Engineer: How does a small helical binder grip a patch of greasy methionine and aromatic side chains that has acidic residues along its edges? The target is a Verruc_Plancto-restricted protein from a Verrucomicrobiota bacterium, possibly a single domain of it.

The target sequence is: MPDEKFTTAVENIIARDQRYHPDSYDFVQSALIYTQEKIKQTRGKIGHVSGQELLEGIKEYALNEFASMATMVFAEWGITRCEDFAEIVFNMVEEGMLSKTDQDSKEDFRKGFDFYEAFTKPFLPPSKR

The starting minibinder, 63 residues long, is: NEEVRRMFEVVLVGLRRYREFVLRALADPSLSEDEKRELIRDFLESVRAARRIMREYARKYRR

Predicted starting complex, target first:
Amino acid sequence: MPDEKFTTAVENIIARDQRYHPDSYDFVQSALIYTQEKIKQTRGKIGHVSGQELLEGIKEYALNEFASMATMVFAEWGITRCEDFAEIVFNMVEEGMLSKTDQDSKEDFRKGFDFYEAFTKPFLPPSKR
Amino acid sequence: NEEVRRMFEVVLVGLRRYREFVLRALADPSLSEDEKRELIRDFLESVRAARRIMREYARKYRR
């Protein structure tokens, strides 16, 4: 997606939904690209990316980019639960930043990972896990 | 372009080193929550700046 069109789309979203920092939309797009590339490497071609596959990719990508500070970064963006990623994704779909799919349910994100388990617990000393 | 790739490596190594510095600083028990947030914001601004520079460099020297 061209940078100018991406910026305009995010501005449109923020005008009607101020819950999430603009950088969160860039992050989710990058995480989707990461997820698509991983699926391609595993299966030989880009296949359907489910909400659950996207959430797993978001977790992995966040660990790669932010390690143990991921929860704090997400908090700066207004993201405290996996359901927040659903809101971001659906805002992006509404603006045409992502293609509409048959898996357009926010419900797929309600059974997402716990931020403490994903981003804090693995980095604690063994005695405090 | 090999020169573009090399520049990207330098920037990305720098961001990784900054991330490690931030992670160590966040472990300081004397930092307030506001100080931790400011540290995170400064790091995120550096990430944004680095990405902008890399995009502009790639666009200017693409072949």

Analyst: It has to cover the nonpolar surface while giving the polar rim suitable partners. Every structure and effect here comes from comparing computed interfaces, and none is measured.

The binder starts with two helices against the site. From the first, Val22, Leu23 and Leu26 gather around target Met69, while Arg19 hydrogen-bonds to the backbone of target Asn64. From the second, Lys36, Ile40, Phe43 and Leu44 together cover target Phe66, Met69, Met72, Val73 and Trp77. Binder Arg41, Arg48 and Arg51 form salt bridges with target Glu76, Asp23 and Glu65, respectively.

Engineer: Does the binder's Leu23→Ile variant bind more tightly than the starting design?

Analyst: No, predicted binding is essentially unchanged. Leucine rests against target Ala67 and Met69, whereas isoleucine keeps only Met69. A similarly sized hydrocarbon seems adequate, but the starting design remains the running best.

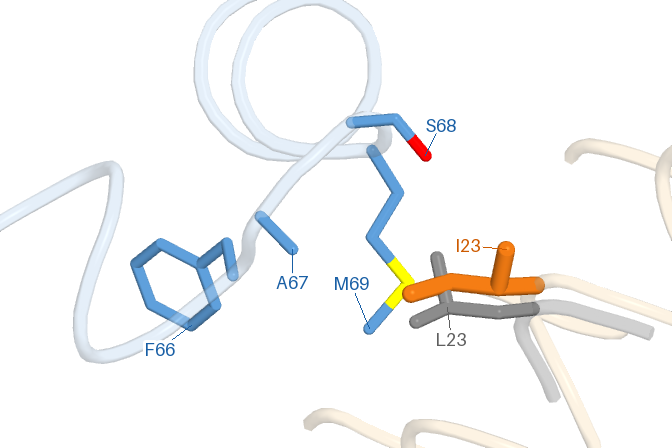
Leu23→Ile near target Ala67 and Met69, with the old side chain gray, the new one orange and target residues blue. Throughout, dashed lines are the polar contacts of just the one model drawn; a bond that most other predictions lack is treated as absent in the text.

Engineer: Does Leu26→Pro/Arg41→Tyr render the binder less effective?

Analyst: Yes, it is predicted to be far less effective. Leu26 loses its hold on target Met69 and Met72, the Arg41 salt bridge to target Glu76 disappears, and the binder adopts another pose in which neither new residue keeps a contact. Proline disrupts helices and tyrosine has no positive charge, so either could be responsible.

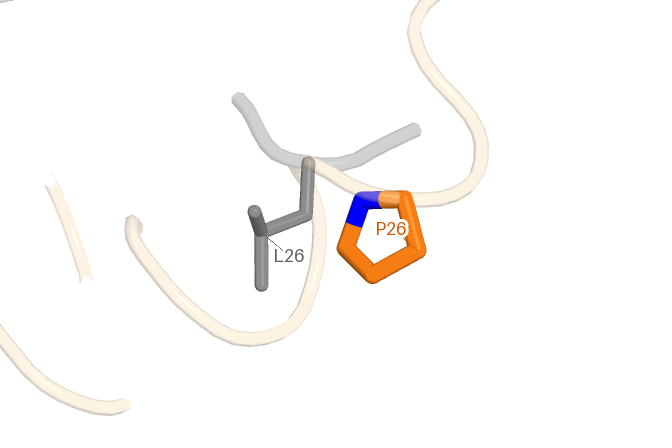
Leu26→Pro, with the old binder laid onto the new pose and no target residue near enough to draw.

Engineer: Would you expect the binder's Leu23→Asp to destabilise the complex?

Analyst: Yes, it is likely destabilised severely. Where leucine lay against target Ala67 and Met69, the aspartate variant has no reliable placement at all. Burying a carboxylate against nonpolar groups strips away its water without compensation, which plausibly explains the result.

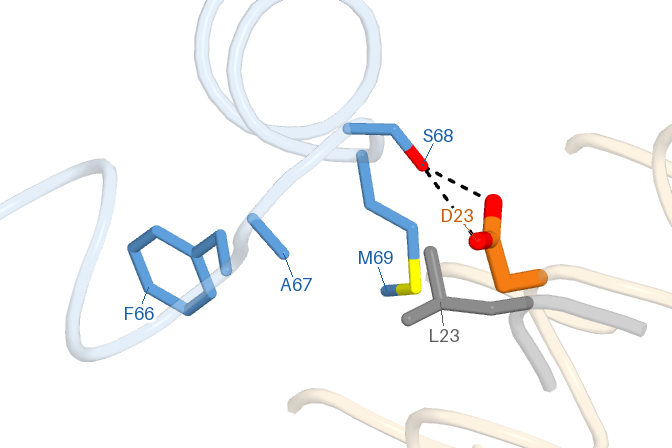
Leu23→Asp beside target Phe66, Ala67, Ser68 and Met69.

Engineer: Does Leu23→Phe/Ile40→Met bind more tightly than the running best?

Analyst: No, predicted binding is much weaker. Both original residues touch target Met69, with Ile40 also reaching target Met72 and Val73, but the variant's position on the target is too uncertain to assign contacts. A bulky ring or a longer chain may crowd the interface; the pair doesn't reveal which.

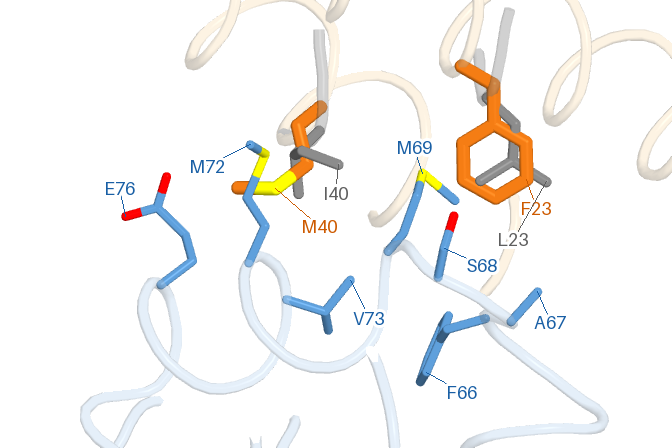
Leu23→Phe/Ile40→Met with target residues including Ala67, Met69, Met72 and Val73.

Engineer: Does Arg19→Lys/Ile40→Val make the binder less effective?

Analyst: No, it is predicted to be more effective. Lys19 keeps the backbone hydrogen bond to target Asn64, adds one to the backbone of target Glu65, and still touches target Phe66. The smaller Val40 stays against target Met72 and Val73, although both positions let go of target Met69.

Lysine's compact ammonium group may suit those backbone carbonyls, or valine may fit more comfortably. Neither can take the credit alone, and both carry forward in the new running best.

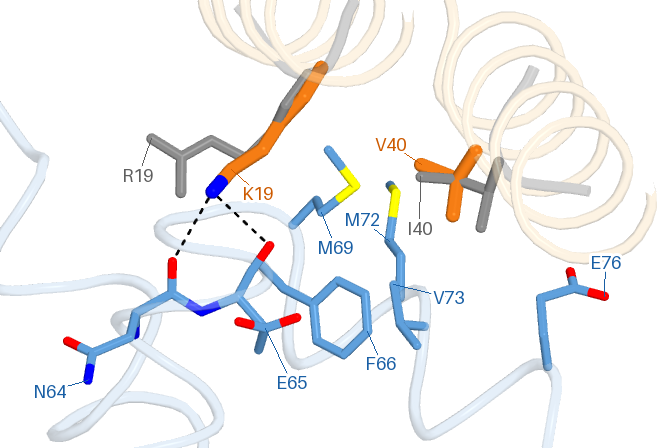
Arg19→Lys/Ile40→Val with target residues including Asn64, Glu65, Phe66, Met72 and Val73.

Engineer: Would you expect Arg48→Thr to destabilise the complex?

Analyst: No, stability likely stays the same. In the running best, Arg48 lies against target His21 and Asp23 and forms a salt bridge with the latter. Threonine offers just a hydrogen bond to that aspartate, which apparently suffices at this edge. The running best keeps arginine.

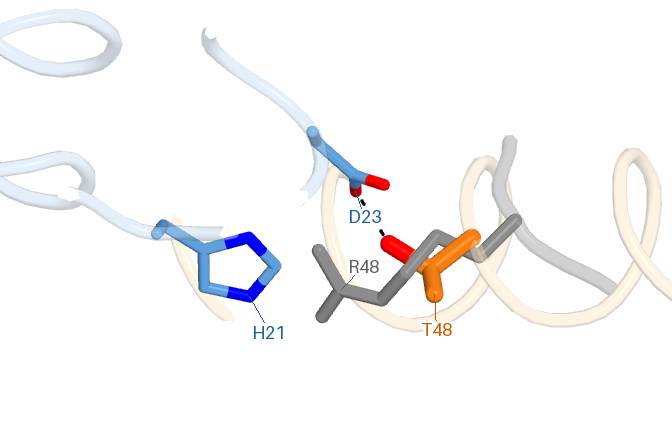
Arg48→Thr next to target His21 and Asp23.

Engineer: Does the binder's Leu23→Ala give tighter binding than the running best?

Analyst: No, the prediction is far weaker binding. Leucine here spans target Ala67, Ser68 and Met69, while alanine only grazes Ser68. Binder Lys19 picks up target Met69 without making up the loss. Taken with the isoleucine and aspartate variants, this suggests the position needs both nonpolar character and enough bulk.

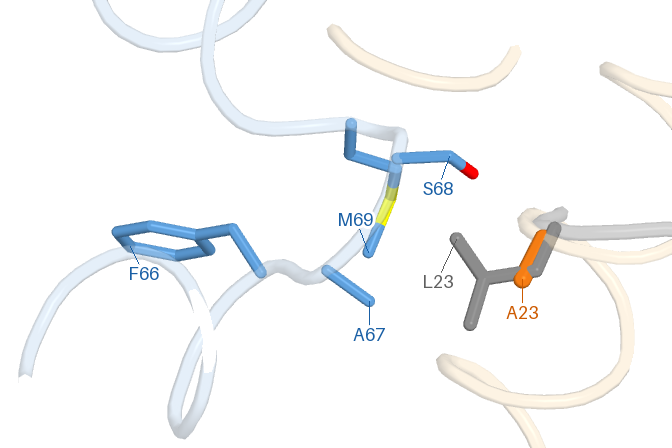
Leu23→Ala facing target Ala67, Ser68 and Met69.

Engineer: Does Leu26→Phe/Arg48→Asn leave the binder less effective?

Analyst: No, it is modelled as about equally effective. Phe26 retains leucine's contacts with target Met69 and Met72 and adds target Ser68, while binder Lys19 and Val40 also reach Met69. Asn48 trades the salt bridge to target Asp23 for a hydrogen bond and loses target His21. Both substitutions may be neutral, or their effects may cancel. Neither is kept.

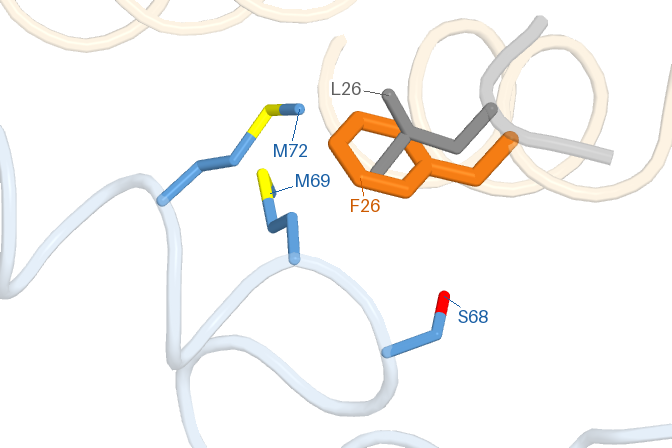
Leu26→Phe alongside target Ser68, Met69 and Met72.

Engineer: Would you expect Phe43→Trp to make the complex less stable?

Analyst: No, it is likely about as stable. Phe43 now touches only target Met69. Tryptophan extends to target Phe66 too, and binder Lys19 and Val40 again gain Met69. There seems to be room for the larger ring, but the extra contact brings no evident advantage, so phenylalanine stays.

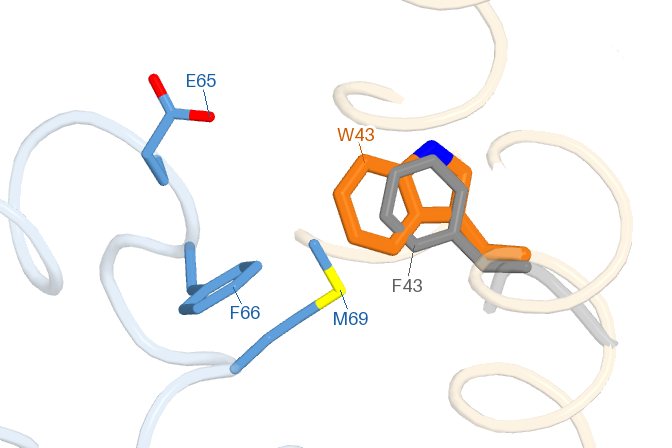
Phe43→Trp near target Glu65, Phe66 and Met69.

Engineer: Does Arg37→Asp bind more tightly than the running best?

Analyst: No, computed binding is much the same. Arg37 only brushes target Met72 and Glu76, and aspartate has no lasting contact. The binder takes a different pose, however, so this is doubtful evidence that the original interface tolerates an acid here. The substitution is not kept.

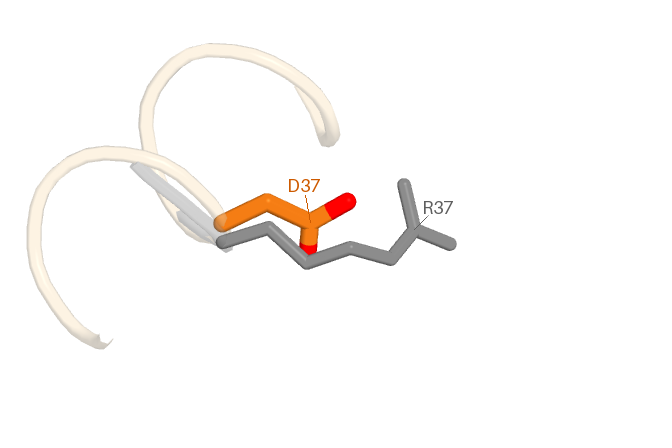
Arg37→Asp, with the old binder superimposed on the new pose and no target residue within drawing range.

Engineer: Does Leu44→Phe reduce the binder's effectiveness?

Analyst: Yes, the predicted loss is large. Leu44 sits against target Val73 and Glu76, but phenylalanine holds neither and the binder shifts. Along the same helix, Lys36, Val40 and Arg41 lose their packing against target Met72, Val73 and Glu76, respectively. The rigid ring probably cannot fit leucine's space and displaces the helix.

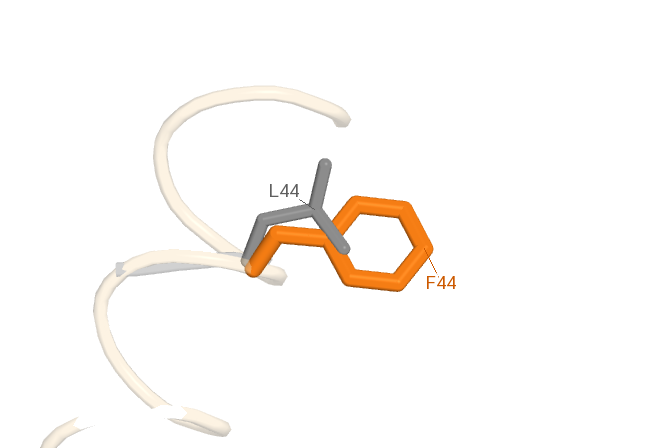
Leu44→Phe, with the old binder overlaid on the new pose and no target residue close enough to appear.

Engineer: Would you expect Lys36→Tyr/Arg55→Glu to destabilise the complex?

Analyst: Yes, it is likely destabilised considerably. Lys36 lies along target Met72, and Arg55 skims target Asp3. The variant binds in another pose, with neither replacement in steady contact. Losing positive charge and adding an acid could be unfavorable near this acidic surface, as could the tyrosine's shape, but the effects can't be separated.

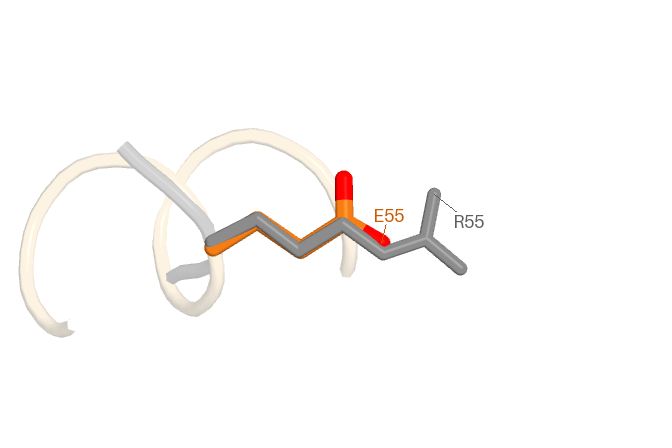
Arg55→Glu, with the old binder laid over the new pose and no target residue near enough to show.

Engineer: Does Leu26→Met bind more tightly than the running best?

Analyst: Yes, it is predicted to bind more tightly. Methionine touches the same target residues as leucine, Met69 and Met72, and binder Val40 regains Met69. The contacts alone say little about why. A flexible, unbranched chain with a polarisable sulfur may settle more closely against the target's methionines. Met26 joins Lys19 and Val40 in the running best.

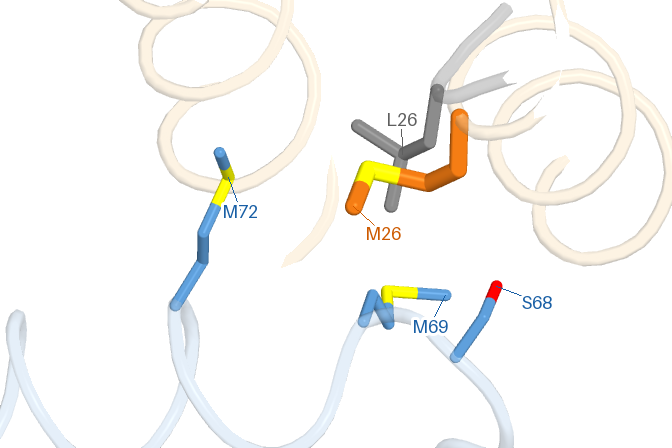
Leu26→Met beside target Ser68, Met69 and Met72.

Engineer: Does Arg41→Trp render the binder less effective?

Analyst: Yes, it is expected to be less effective. Tryptophan still leans on target Glu76 but cannot reproduce arginine's salt bridge. Since the packing survives, the missing charge pair is the likely cause, and it may also have contributed to the earlier Leu26→Pro/Arg41→Tyr result.

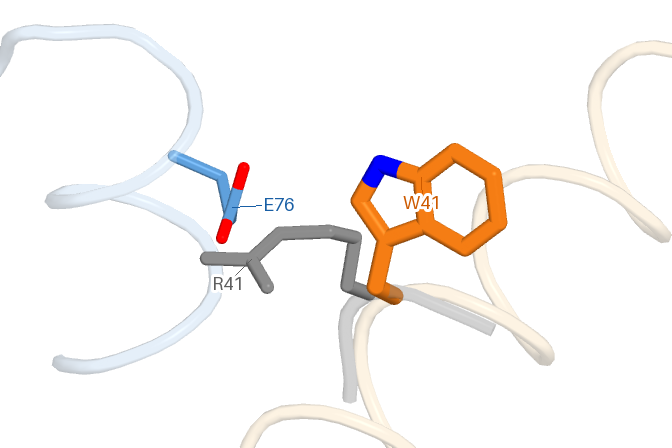
Arg41→Trp next to target Glu76.

Engineer: Would you expect Leu31→Val to destabilise the complex?

Analyst: No, stability is likely unaffected. This position lies in the loop between the binder's helices, and neither side chain makes sustained contact with the target. Leucine stays.

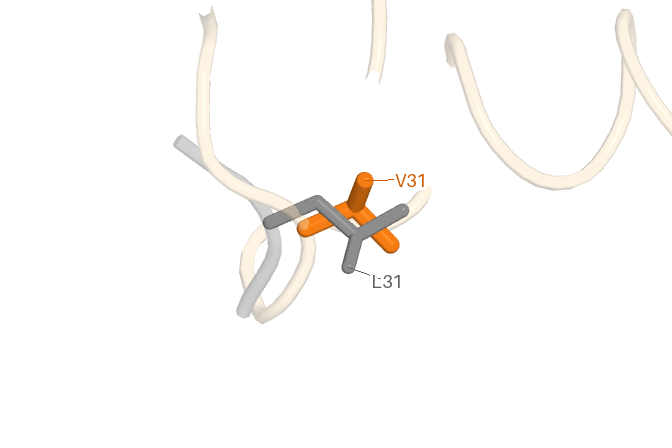
Leu31→Val, with no target residue close enough to draw.

Engineer: Does Arg62→Ser bind more tightly than the running best?

Analyst: No, predicted binding is essentially the same. Neither arginine nor serine engages the target from the binder's tail, so this charge seems too remote to matter. The running best is unchanged.

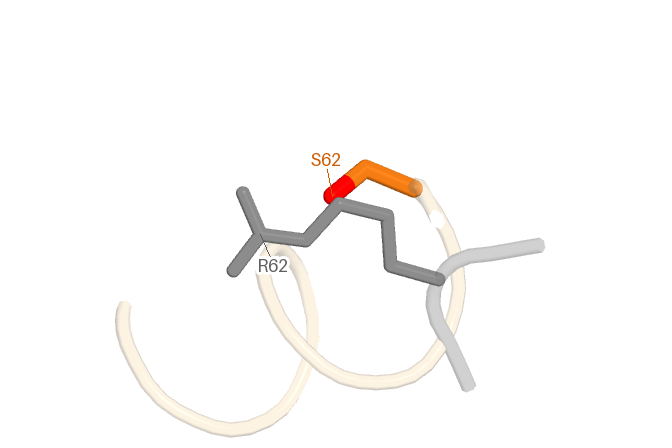
Arg62→Ser, with no target residue in range.

Engineer: Does Arg37→Ser make the binder less effective?

Analyst: No, it is predicted to work about as well. Serine, like arginine, makes only glancing contact with target Met72 and Glu76. Unlike Arg41, this arginine has no salt bridge to lose, which may explain the indifference. Serine is not carried forward.

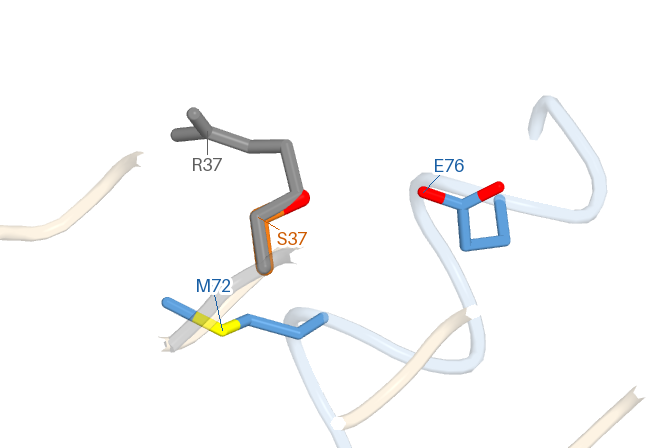
Arg37→Ser near target Met72 and Glu76.

Engineer: Would you expect Phe43→Tyr to destabilise the complex?

Analyst: No, stability likely holds steady. Tyrosine rests on target Met69 just as phenylalanine does, and its hydroxyl finds no hydrogen-bond partner on the target. Phenylalanine remains.

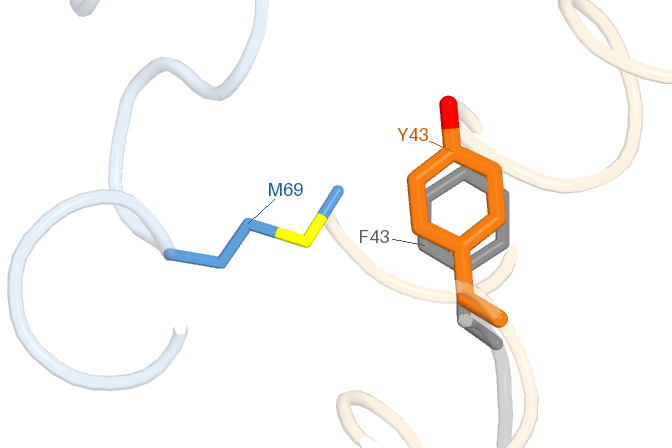
Phe43→Tyr against target Met69.

Engineer: Does Phe43→Ile bind more tightly than the running best?

Analyst: No, predicted binding is weaker. Isoleucine hardly reaches target Met69, and binder Arg48 loses its packing against target Asp23. Since tryptophan and tyrosine are both tolerated, the position appears to need an aromatic ring's reach and broad face, which pair well with methionine.

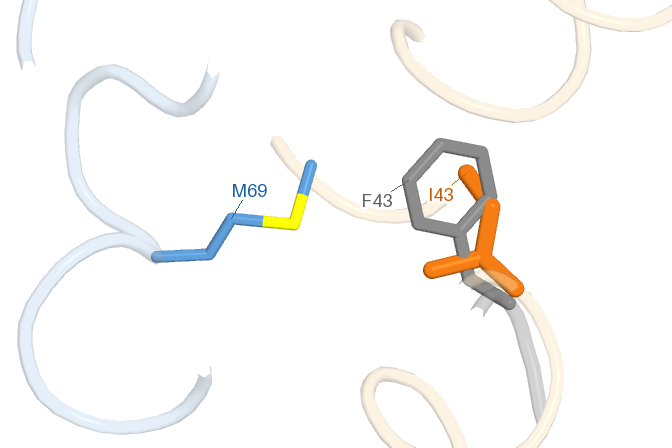
Phe43→Ile facing target Met69.

Engineer: Which design comes out best overall?

Analyst: The one carrying Arg19→Lys/Leu26→Met/Ile40→Val. It is predicted to bind better than the starting design, and its interface is modelled with confidence.

Its sequence is: NEEVRRMFEVVLVGLRRYKEFVLRAMADPSLSEDEKRELVRDFLESVRAARRIMREYARKYRR

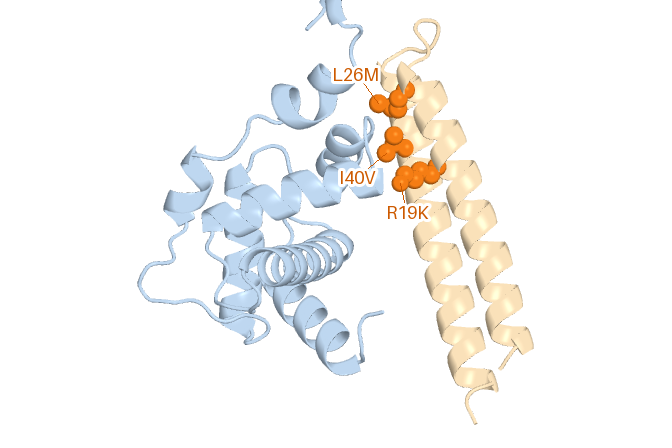
The whole final complex, with the target pale blue, the binder pale orange and the side chains that differ from the start as orange spheres.

Engineer: So what does this target want from a binder?

Analyst: The predictions favor closely fitted nonpolar cover over target Met69, Met72 and Val73. On the binder, that means leucine or isoleucine at 23, methionine at 26, an aromatic ring at 43 and leucine at 44, with Val22 and Lys36 adding contacts. Valine at 40 is favored together with lysine at 19, which hydrogen-bonds to the backbone of target Asn64 and Glu65.

At the rim, they favor binder Arg41 paired with target Glu76. Binder position 48 can meet target Asp23 with either a salt bridge or a neutral hydrogen bond, and the substitutions at 31, 37 and 62 make little difference, though an acid at 37 alters the pose.

They argue against alanine or aspartate at binder position 23, tryptophan at 41, isoleucine at 43 and phenylalanine at 44. Proline at 26, tyrosine at 36 or 41, glutamate at 55, phenylalanine at 23 and methionine at 40 deserve caution, although each appears only in a paired substitution. Throughout, predicted binding seems to depend more on how well a side chain fits than on how much of the target it touches.